How can a small helical protein grip a surface made mostly of loops, where oily side chains lie among charges of both signs and exposed backbone? That is the problem posed by this site on a beta-lactamase domain-containing protein from Clostridia. All outcomes below are predictions drawn from modelled target–binder complexes, so neither structures nor binding are measured.

Target: MIIETLRLGSYGANCYLVGSEKSKDIMIIDPGAESSKVKNIIQKKSYNPKFILLTHGHGDHIGGVKDLKKEYNIPVYIHKKDSNMLKDEKLNFTKMMFKNGVSLNADKFLEDGATITLDNMKFEVIHTPGHTPGGICLKHKDVVFTGDTLFKGSIGRTDLPGGSYDQIIKSIKEKLMTLDDNTVVYPGHEGKSTIKQERENNPFIK

Starting binder: NLARALRRLGVLRQGAQHFHRQGQPVPPELLGRARATVAEFRRENRDPADAEDVALIEETGRRVEAVIRAQ

Predicted structure:
């Protein structure tokens, strides 16, 4: 399985290129900025981008979407509960983050328990509200992309509009801490960890 | 940077408030992390131009520590 990690923009958001070694088909997860850097890696590695998947609608995860969608003529996926945020440059904070705000329409809405297919790989959508109303995690076998729900030793902030501390804790405990110990966590910021490490050592969820 | 440090301190405050509301002791790790966040910011921002930001982080850290230690 391909997993390329790019730390993009001044907010240090992780963009993931995820896909099949055999076909070179990939999804682009959270291209927050620096779309030229994303395009350069795709070209150098001969990847075939199939879609953009957004873990949530905040500006530091969406800033490169418009350029990449146009470059590759690919659809954009987000959870429906973040679709208004994606459309509103104030709600997604892009008006404050970039010279020009960003407003986007999603092409497909993600739902809890849905399966996303990429080549012969199946990814499960897990709705994990709390950082945003439409925050999601994406799981395949022993990996999970957690966006801004779970970080190494920490959690996403919940003090922005639509956030809820009780919701994010419930999402993490009920939907992520129940995953297998060896599941590798690929977060929206910071470094990777495992579910075992977070279950045992994360002080916010003990 | 300043935004990262404030975000980290804010999550620590919210966590401490949650444990207090549940009638549970605040995990001791939260206090250590609040102190480490302030110390790291101070180390990384030694330019005299950073003084206002350092003062903000130090004050925010003291307020978070007070919330963590509240009974």
């Amino acid at each position: 399985m391909i997993i390329e990690t790019l730390r993009l923009g001044s907010y240090g958001a992780n963009c993931y290129l995820v896909g099949s070694e055999k076909s070179k088909d990939i999804m682009i997860i959270d291209p927050g900025a620096e779309s030229s850097k994303v395009k350069n890696i795709i070209q150098k590695k001969s990847y075939n981008p199939k879609f953009i998947l957004l873990t949530h609608g905040h500006g530091d995860h969406i800033g490169g979407v418009k350029d990449l969608k146009k470059e590759y003529n690919i659809p954009v996926y987000i959870h429906k509960k973040d679709s208004n945020m994606l459309k509103d440059e104030k709600l997604n904070f892009t008006k404050m983050m970039f010279k020009n705000g960003v407003s986007l329409n999603a092409d497909k809405f993600l739902e809890d328990g849905a399966t996303i297919t990429l080549d012969n790989m199946k990814f499960e959508v897990i709705h994990t509200p709390g950082h945003t109303p439409g925050g999601i995690c994406l799981k395949h076998k022993d990996v999970v992309f957690t966006g801004d729900t779970l970080f190494k030793g920490s959690i996403g902030r919940t003090d922005l509009p639509g956030g809820s501390y009780d919701q994010i804790i419930k999402s993490i405990k009920e939907k992520l801490m129940t995953l297998d110990d060896n599941t590798v966590v690929y977060p929206g910021h910071e470094g990777k960890s495992t579910i075992k490490q977070e279950r045992e050592n994360n002080p916010f969820i003990k | 940077n300043l935004a990262r440090a404030l975000r980290r301190l804010g999550v620590l405050r919210q966590g401490a408030q949650h444990f207090h509301r549940q009638g549970q002791p605040v995990p001791p790790e939260l206090l250590g992390r609040a102190r480490a966040t302030v110390a790291e910011f101070r180390r990384e921002n030694r330019d005299p131009a950073d003084a206002e930001d350092v003062a903000l982080i130090e004050e925010t850290g003291r307020r978070v520590e007070a919330v963590i230690r509240a009974q």

The binder's first helix runs along target Glu190, Arg157, Phe204 and Tyr165, while its second meets Gly153, Pro203 and Lys206. Each mutant is built from and compared with the reference, the best design so far.

What happens when F19L in helix 1 is combined with R33E in helix 2?

Result: The mutant ranks far worse, and the reference stays. Binder Phe19 grazes target Pro203 and Phe204, while binder Arg33 lies against Gly153 and Pro203 and hydrogen-bonds to the Gly153 backbone. The mutant has no reliable pose to examine. An acid may be unwelcome beside that backbone, but the two effects cannot be separated.

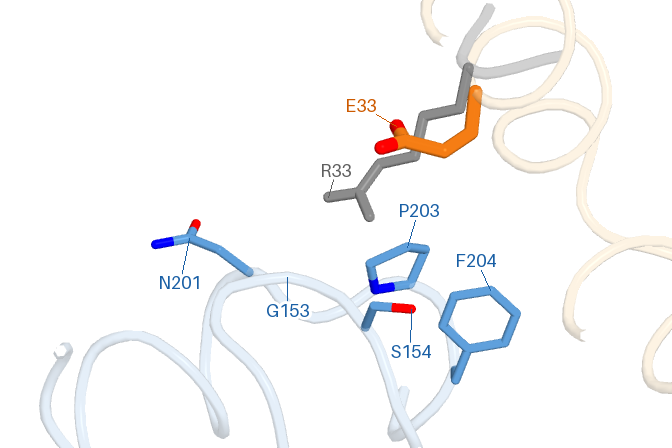
R33E near target Gly153, Pro203 and Phe204, with the old side chain gray, the new one orange and target residues blue. Throughout, dashed lines are the polar contacts of just the one model drawn; the discussion ignores those that don't recur across predictions.

How does R21H in helix 1 fare together with R33L?

Result: Predicted binding is about the same, and neither replacement is kept. Binder His21 loses arginine's salt bridge to target Asp166, and Leu33 only brushes Gly153 and Pro203, without the hydrogen bond. Neither polar link appears essential, although the replacements could offset each other.

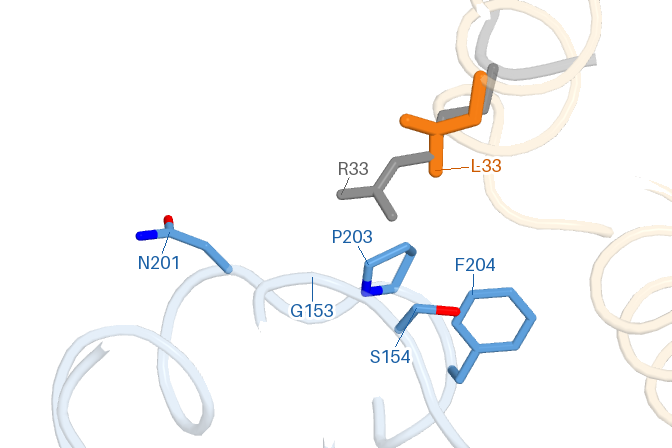
R33L near target Gly153, Pro203 and Phe204.

What does L12W do in helix 1?

Result: It is predicted to destabilize the complex and is dropped. Binder Leu12 just reaches target Phe204, whereas tryptophan presses against both Phe204 and Ser154. The extra contact does not explain the loss, though the bulky ring may be awkward to accommodate.

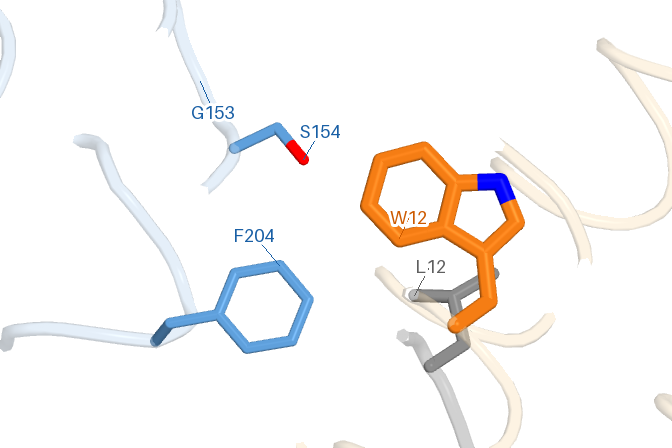
L12W beside target Ser154 and Phe204.

What follows from V11I, which adds one carbon in helix 1?

Result: The modelled interface improves, and this mutant becomes the reference. Binder Val11 rests on target Arg157 and Phe204; isoleucine keeps both and also reaches Phe151, Ile155 and Gly156. It probably fills a largely nonpolar hollow more completely. Elsewhere, binder Gln14 gains contact with target Arg157, and binder Pro27 with Pro203.

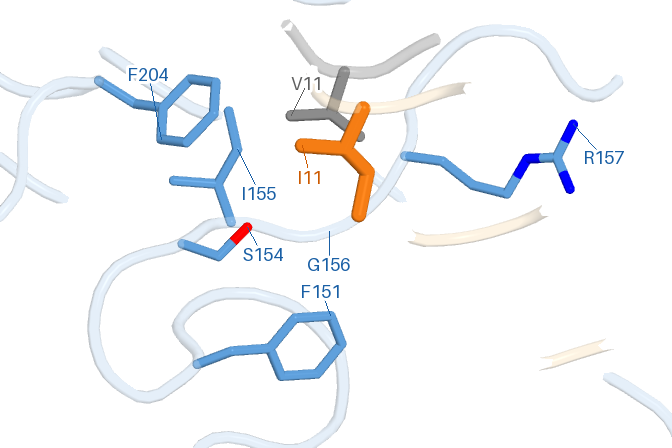
V11I among target Phe151, Ile155, Gly156, Arg157 and Phe204.

What is the effect of R33Q in helix 2?

Result: The mutant is expected to be a stronger binder, so R33Q joins V11I in the reference. Glutamine retains the hydrogen bond to the target Gly153 backbone but gives up arginine's packing against Gly153 and Pro203. Binder Leu12 settles onto target Phe204, while binder Gln14 leaves Arg157. A shorter, neutral donor may supply the bond while letting the helices seat better.

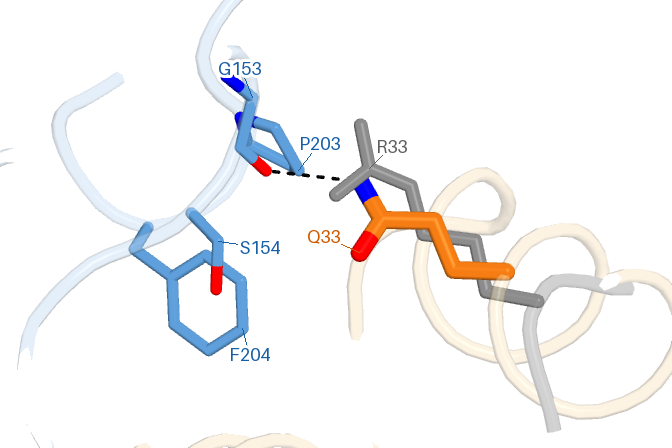
R33Q near target Gly153, Ser154 and Pro203.

How does the complex respond to I11D?

Result: The modelled interface deteriorates sharply, and isoleucine stays. Binder Asp11 forms a salt bridge with target Arg157 but loses Phe151, Ile155, Gly156 and Phe204. The binder's N-terminal end gains contacts with target Ser10 and Tyr11, while its Leu12 and Gln14 lose Phe204 and Tyr165, respectively. One ion pair apparently cannot repay so much lost packing.

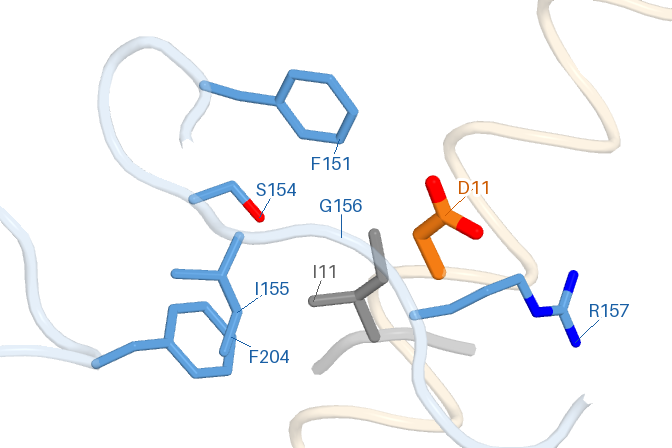
I11D among target Phe151, Ile155, Arg157 and Phe204.

Does R13Q in helix 1 change the prediction?

Result: The ranking hardly moves, and arginine is retained. Binder Arg13 only skims target Asp159, and glutamine has no lasting contact, so there seems to be little to lose.

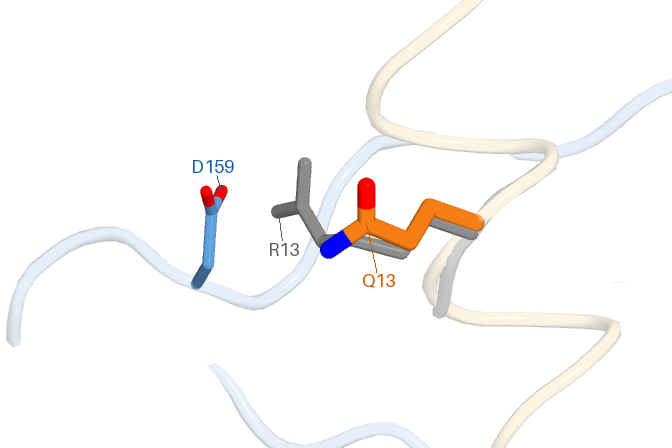
R13Q near target Asp159.

What about N1S, at the binder's N-terminus?

Result: The mutant ranks level with the reference and is set aside. Both small polar residues hydrogen-bond to the backbone of target Ser10, which probably makes them interchangeable.

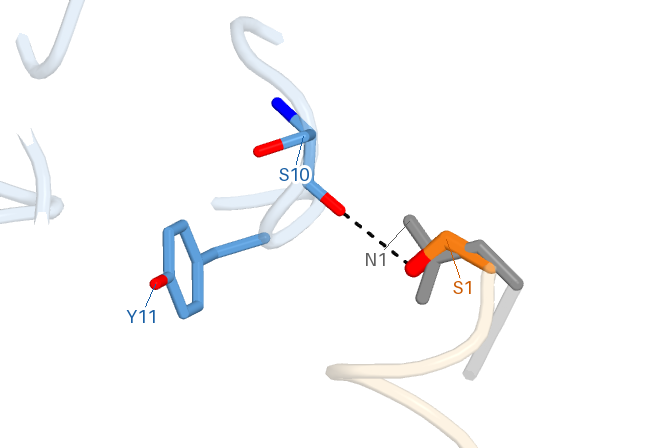
N1S beside target Ser10 and Tyr11.

How does I11L, an exchange of isomers, turn out?

Result: The mutant is predicted to bind much worse and is discarded. Binder Leu11 keeps target Ile155 and Phe204 and picks up Tyr165, but loses Phe151, Gly156 and Arg157. The binder's Arg7 leaves target His189 for the like-charged Arg157. Binder Asn1 and Ala3 lose target Ser10 and Tyr11, although binder His18 gains a hydrogen bond to Asp166. Leucine branches one carbon farther out than isoleucine or valine, so shape probably matters here as well as hydrophobicity.

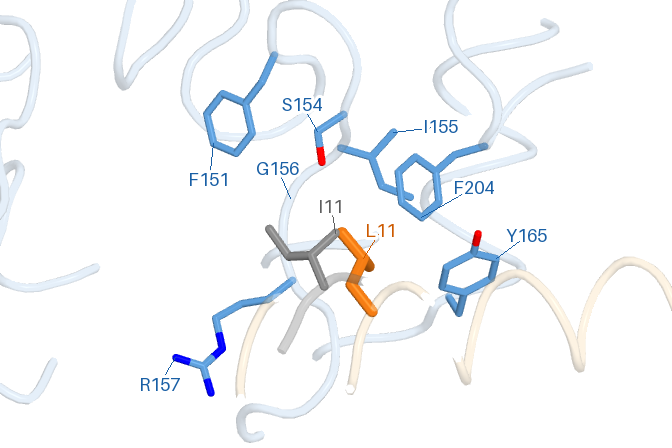
I11L among target Phe151, Ile155, Arg157, Tyr165 and Phe204.

What comes of shortening an acid in helix 2 with E29D?

Result: Predicted stability is essentially unchanged, and glutamate remains. Binder Asp29 still sits against target Pro203 but loses the salt bridge to Lys206. That pair may contribute little because water competes for exposed charges.

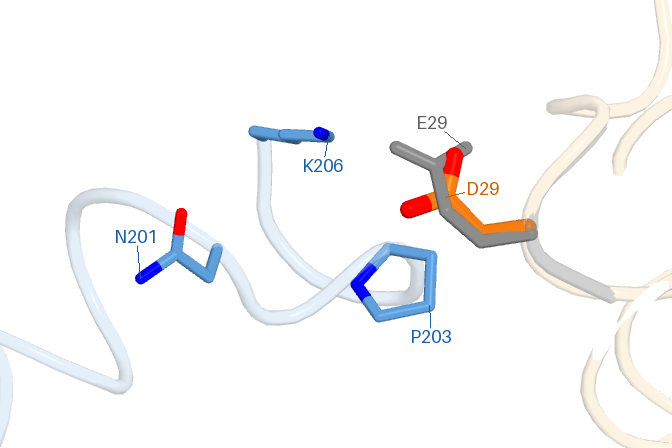
E29D near target Pro203 and Lys206.

How does the nonpolar replacement N1I compare?

Result: It ranks about the same and is not adopted. Like asparagine, binder Ile1 hydrogen-bonds to the backbone of target Ser10, doing so through its own main chain, which needs no polar side chain.

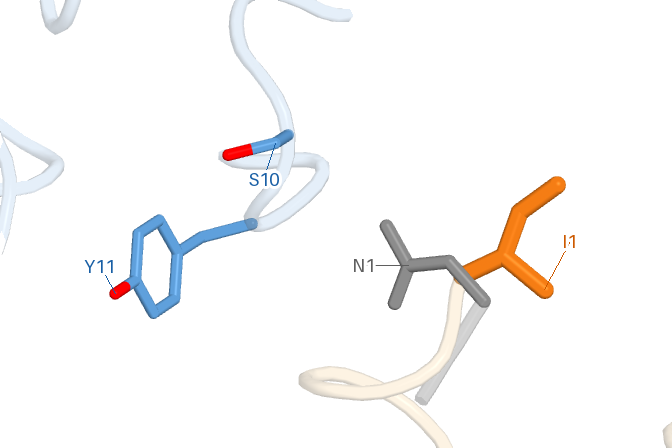
N1I beside target Ser10 and Tyr11.

What does the charge reversal R43E do in helix 2?

Result: The modelled interface is neither better nor worse, so the reference stands. Neither residue makes steady contact with the target, which likely explains the indifference.

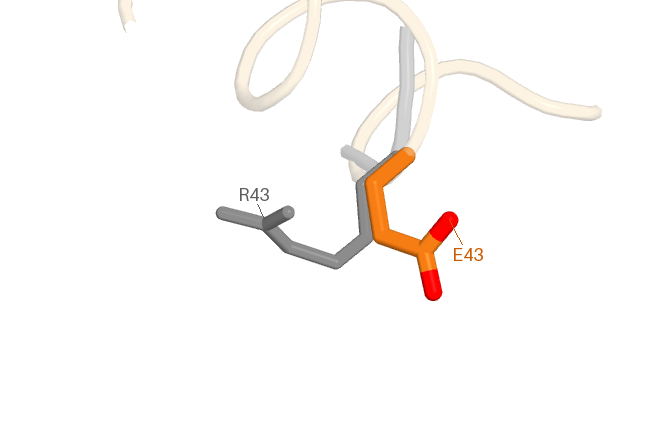
R43E, with no target residue close enough to be drawn.

What happens when I11G and G15S are made together in helix 1?

Result: A much weaker binder is expected, and the pair is dropped. Binder Ile11 occupies its hollow and Gly15 lightly touches target Tyr165 and Phe204, but the mutant cannot be placed with confidence. Glycine would empty the hollow and serine might crowd the rings, though neither effect is isolated.

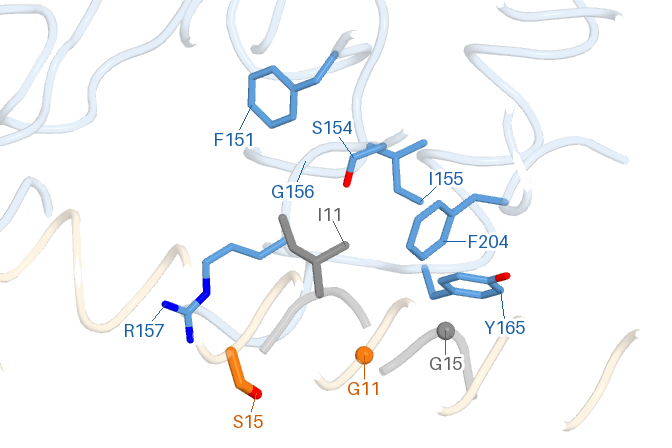
I11G and G15S near target Phe151, Ile155, Tyr165 and Phe204.

How does R4Q in helix 1 fare?

Result: Predicted binding stays much the same, and the replacement is not kept. In the reference, binder Arg4 lies near the target's like-charged Arg7, whereas glutamine hydrogen-bonds to that arginine and to Glu190. The chemistry looks more favorable, so the contacts do not explain the tie.

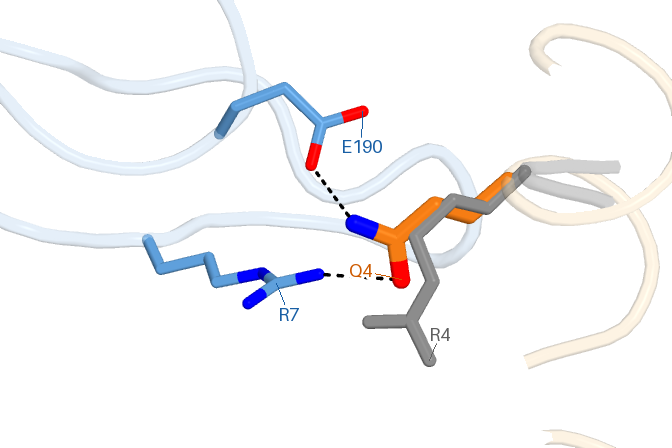
R4Q beside target Arg7 and Glu190.

Does N1Q make a difference?

Result: The ranking is again about equal, and asparagine stays. Binder Gln1 loses the hydrogen bond and merely brushes target Ser10, suggesting that this terminal bond is dispensable.

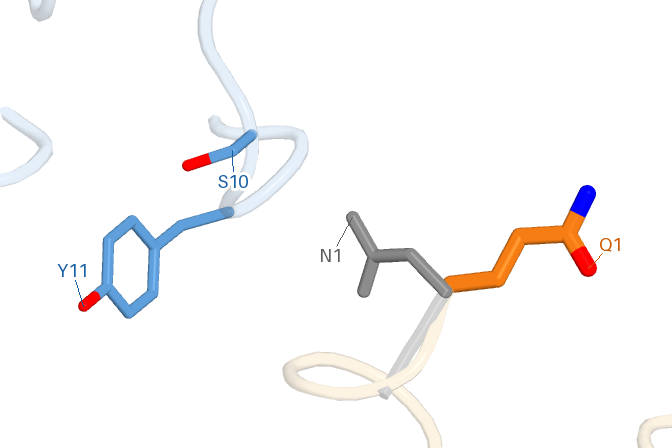
N1Q beside target Ser10 and Tyr11.

What is the combined effect of G10A and L12I in helix 1?

Result: The pair is predicted to stabilize the complex and enters the reference. Binder Gly10 has no steady partner, while alanine lightly touches target Arg157 and Asp159. Binder Ile12 makes less contact with target Phe204 than leucine does. These small shifts hardly explain the gain. Alanine may steady the helix better than glycine, but neither replacement can be credited alone.

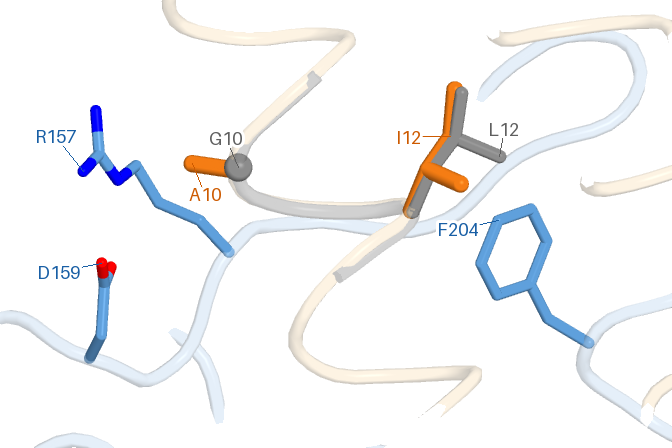
G10A and L12I near target Arg157, Asp159 and Phe204.

The best design overall carries G10A, V11I, L12I and R33Q. It ranks far better than the start, and its interface is modelled with confidence.

Final binder: NLARALRRLAIIRQGAQHFHRQGQPVPPELLGQARATVAEFRRENRDPADAEDVALIEETGRRVEAVIRAQ

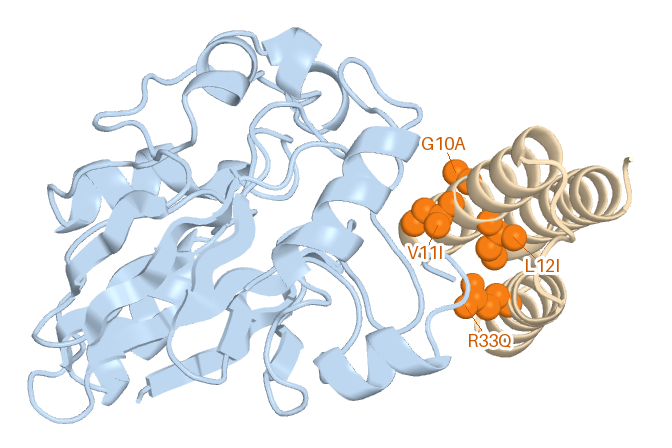
The final complex, with the target pale blue, the binder pale orange and side chains that differ from the start as orange spheres.

What, then, does this target want? Above all, the predictions favor a nonpolar, beta-branched side chain at binder position 11, with isoleucine fitting best against target Phe151, Ile155, Gly156, Arg157 and Phe204. At binder position 33 they favor glutamine, a neutral donor to the target Gly153 backbone. Alanine at 10 and isoleucine at 12 are favored as a pair.

Other contacts in the final model are never varied. Binder Arg7 and Arg8 pair with target Glu190, binder Gln14 hydrogen-bonds to Thr158 and joins His18 against Tyr165, and binder Pro27 and Leu30 cover Pro203, with Leu30 also on Phe204. Binder positions 1, 4, 13, 29 and 43 tolerate the replacements tried, even though Arg13 and Glu29 form salt bridges in the final model.

The predictions disfavor aspartate or leucine at binder position 11, tryptophan at 12, and the combinations I11G with G15S and F19L with R33E. Overall, they reward a close fit in the hollow beside target Phe204 more than added polar contacts around it.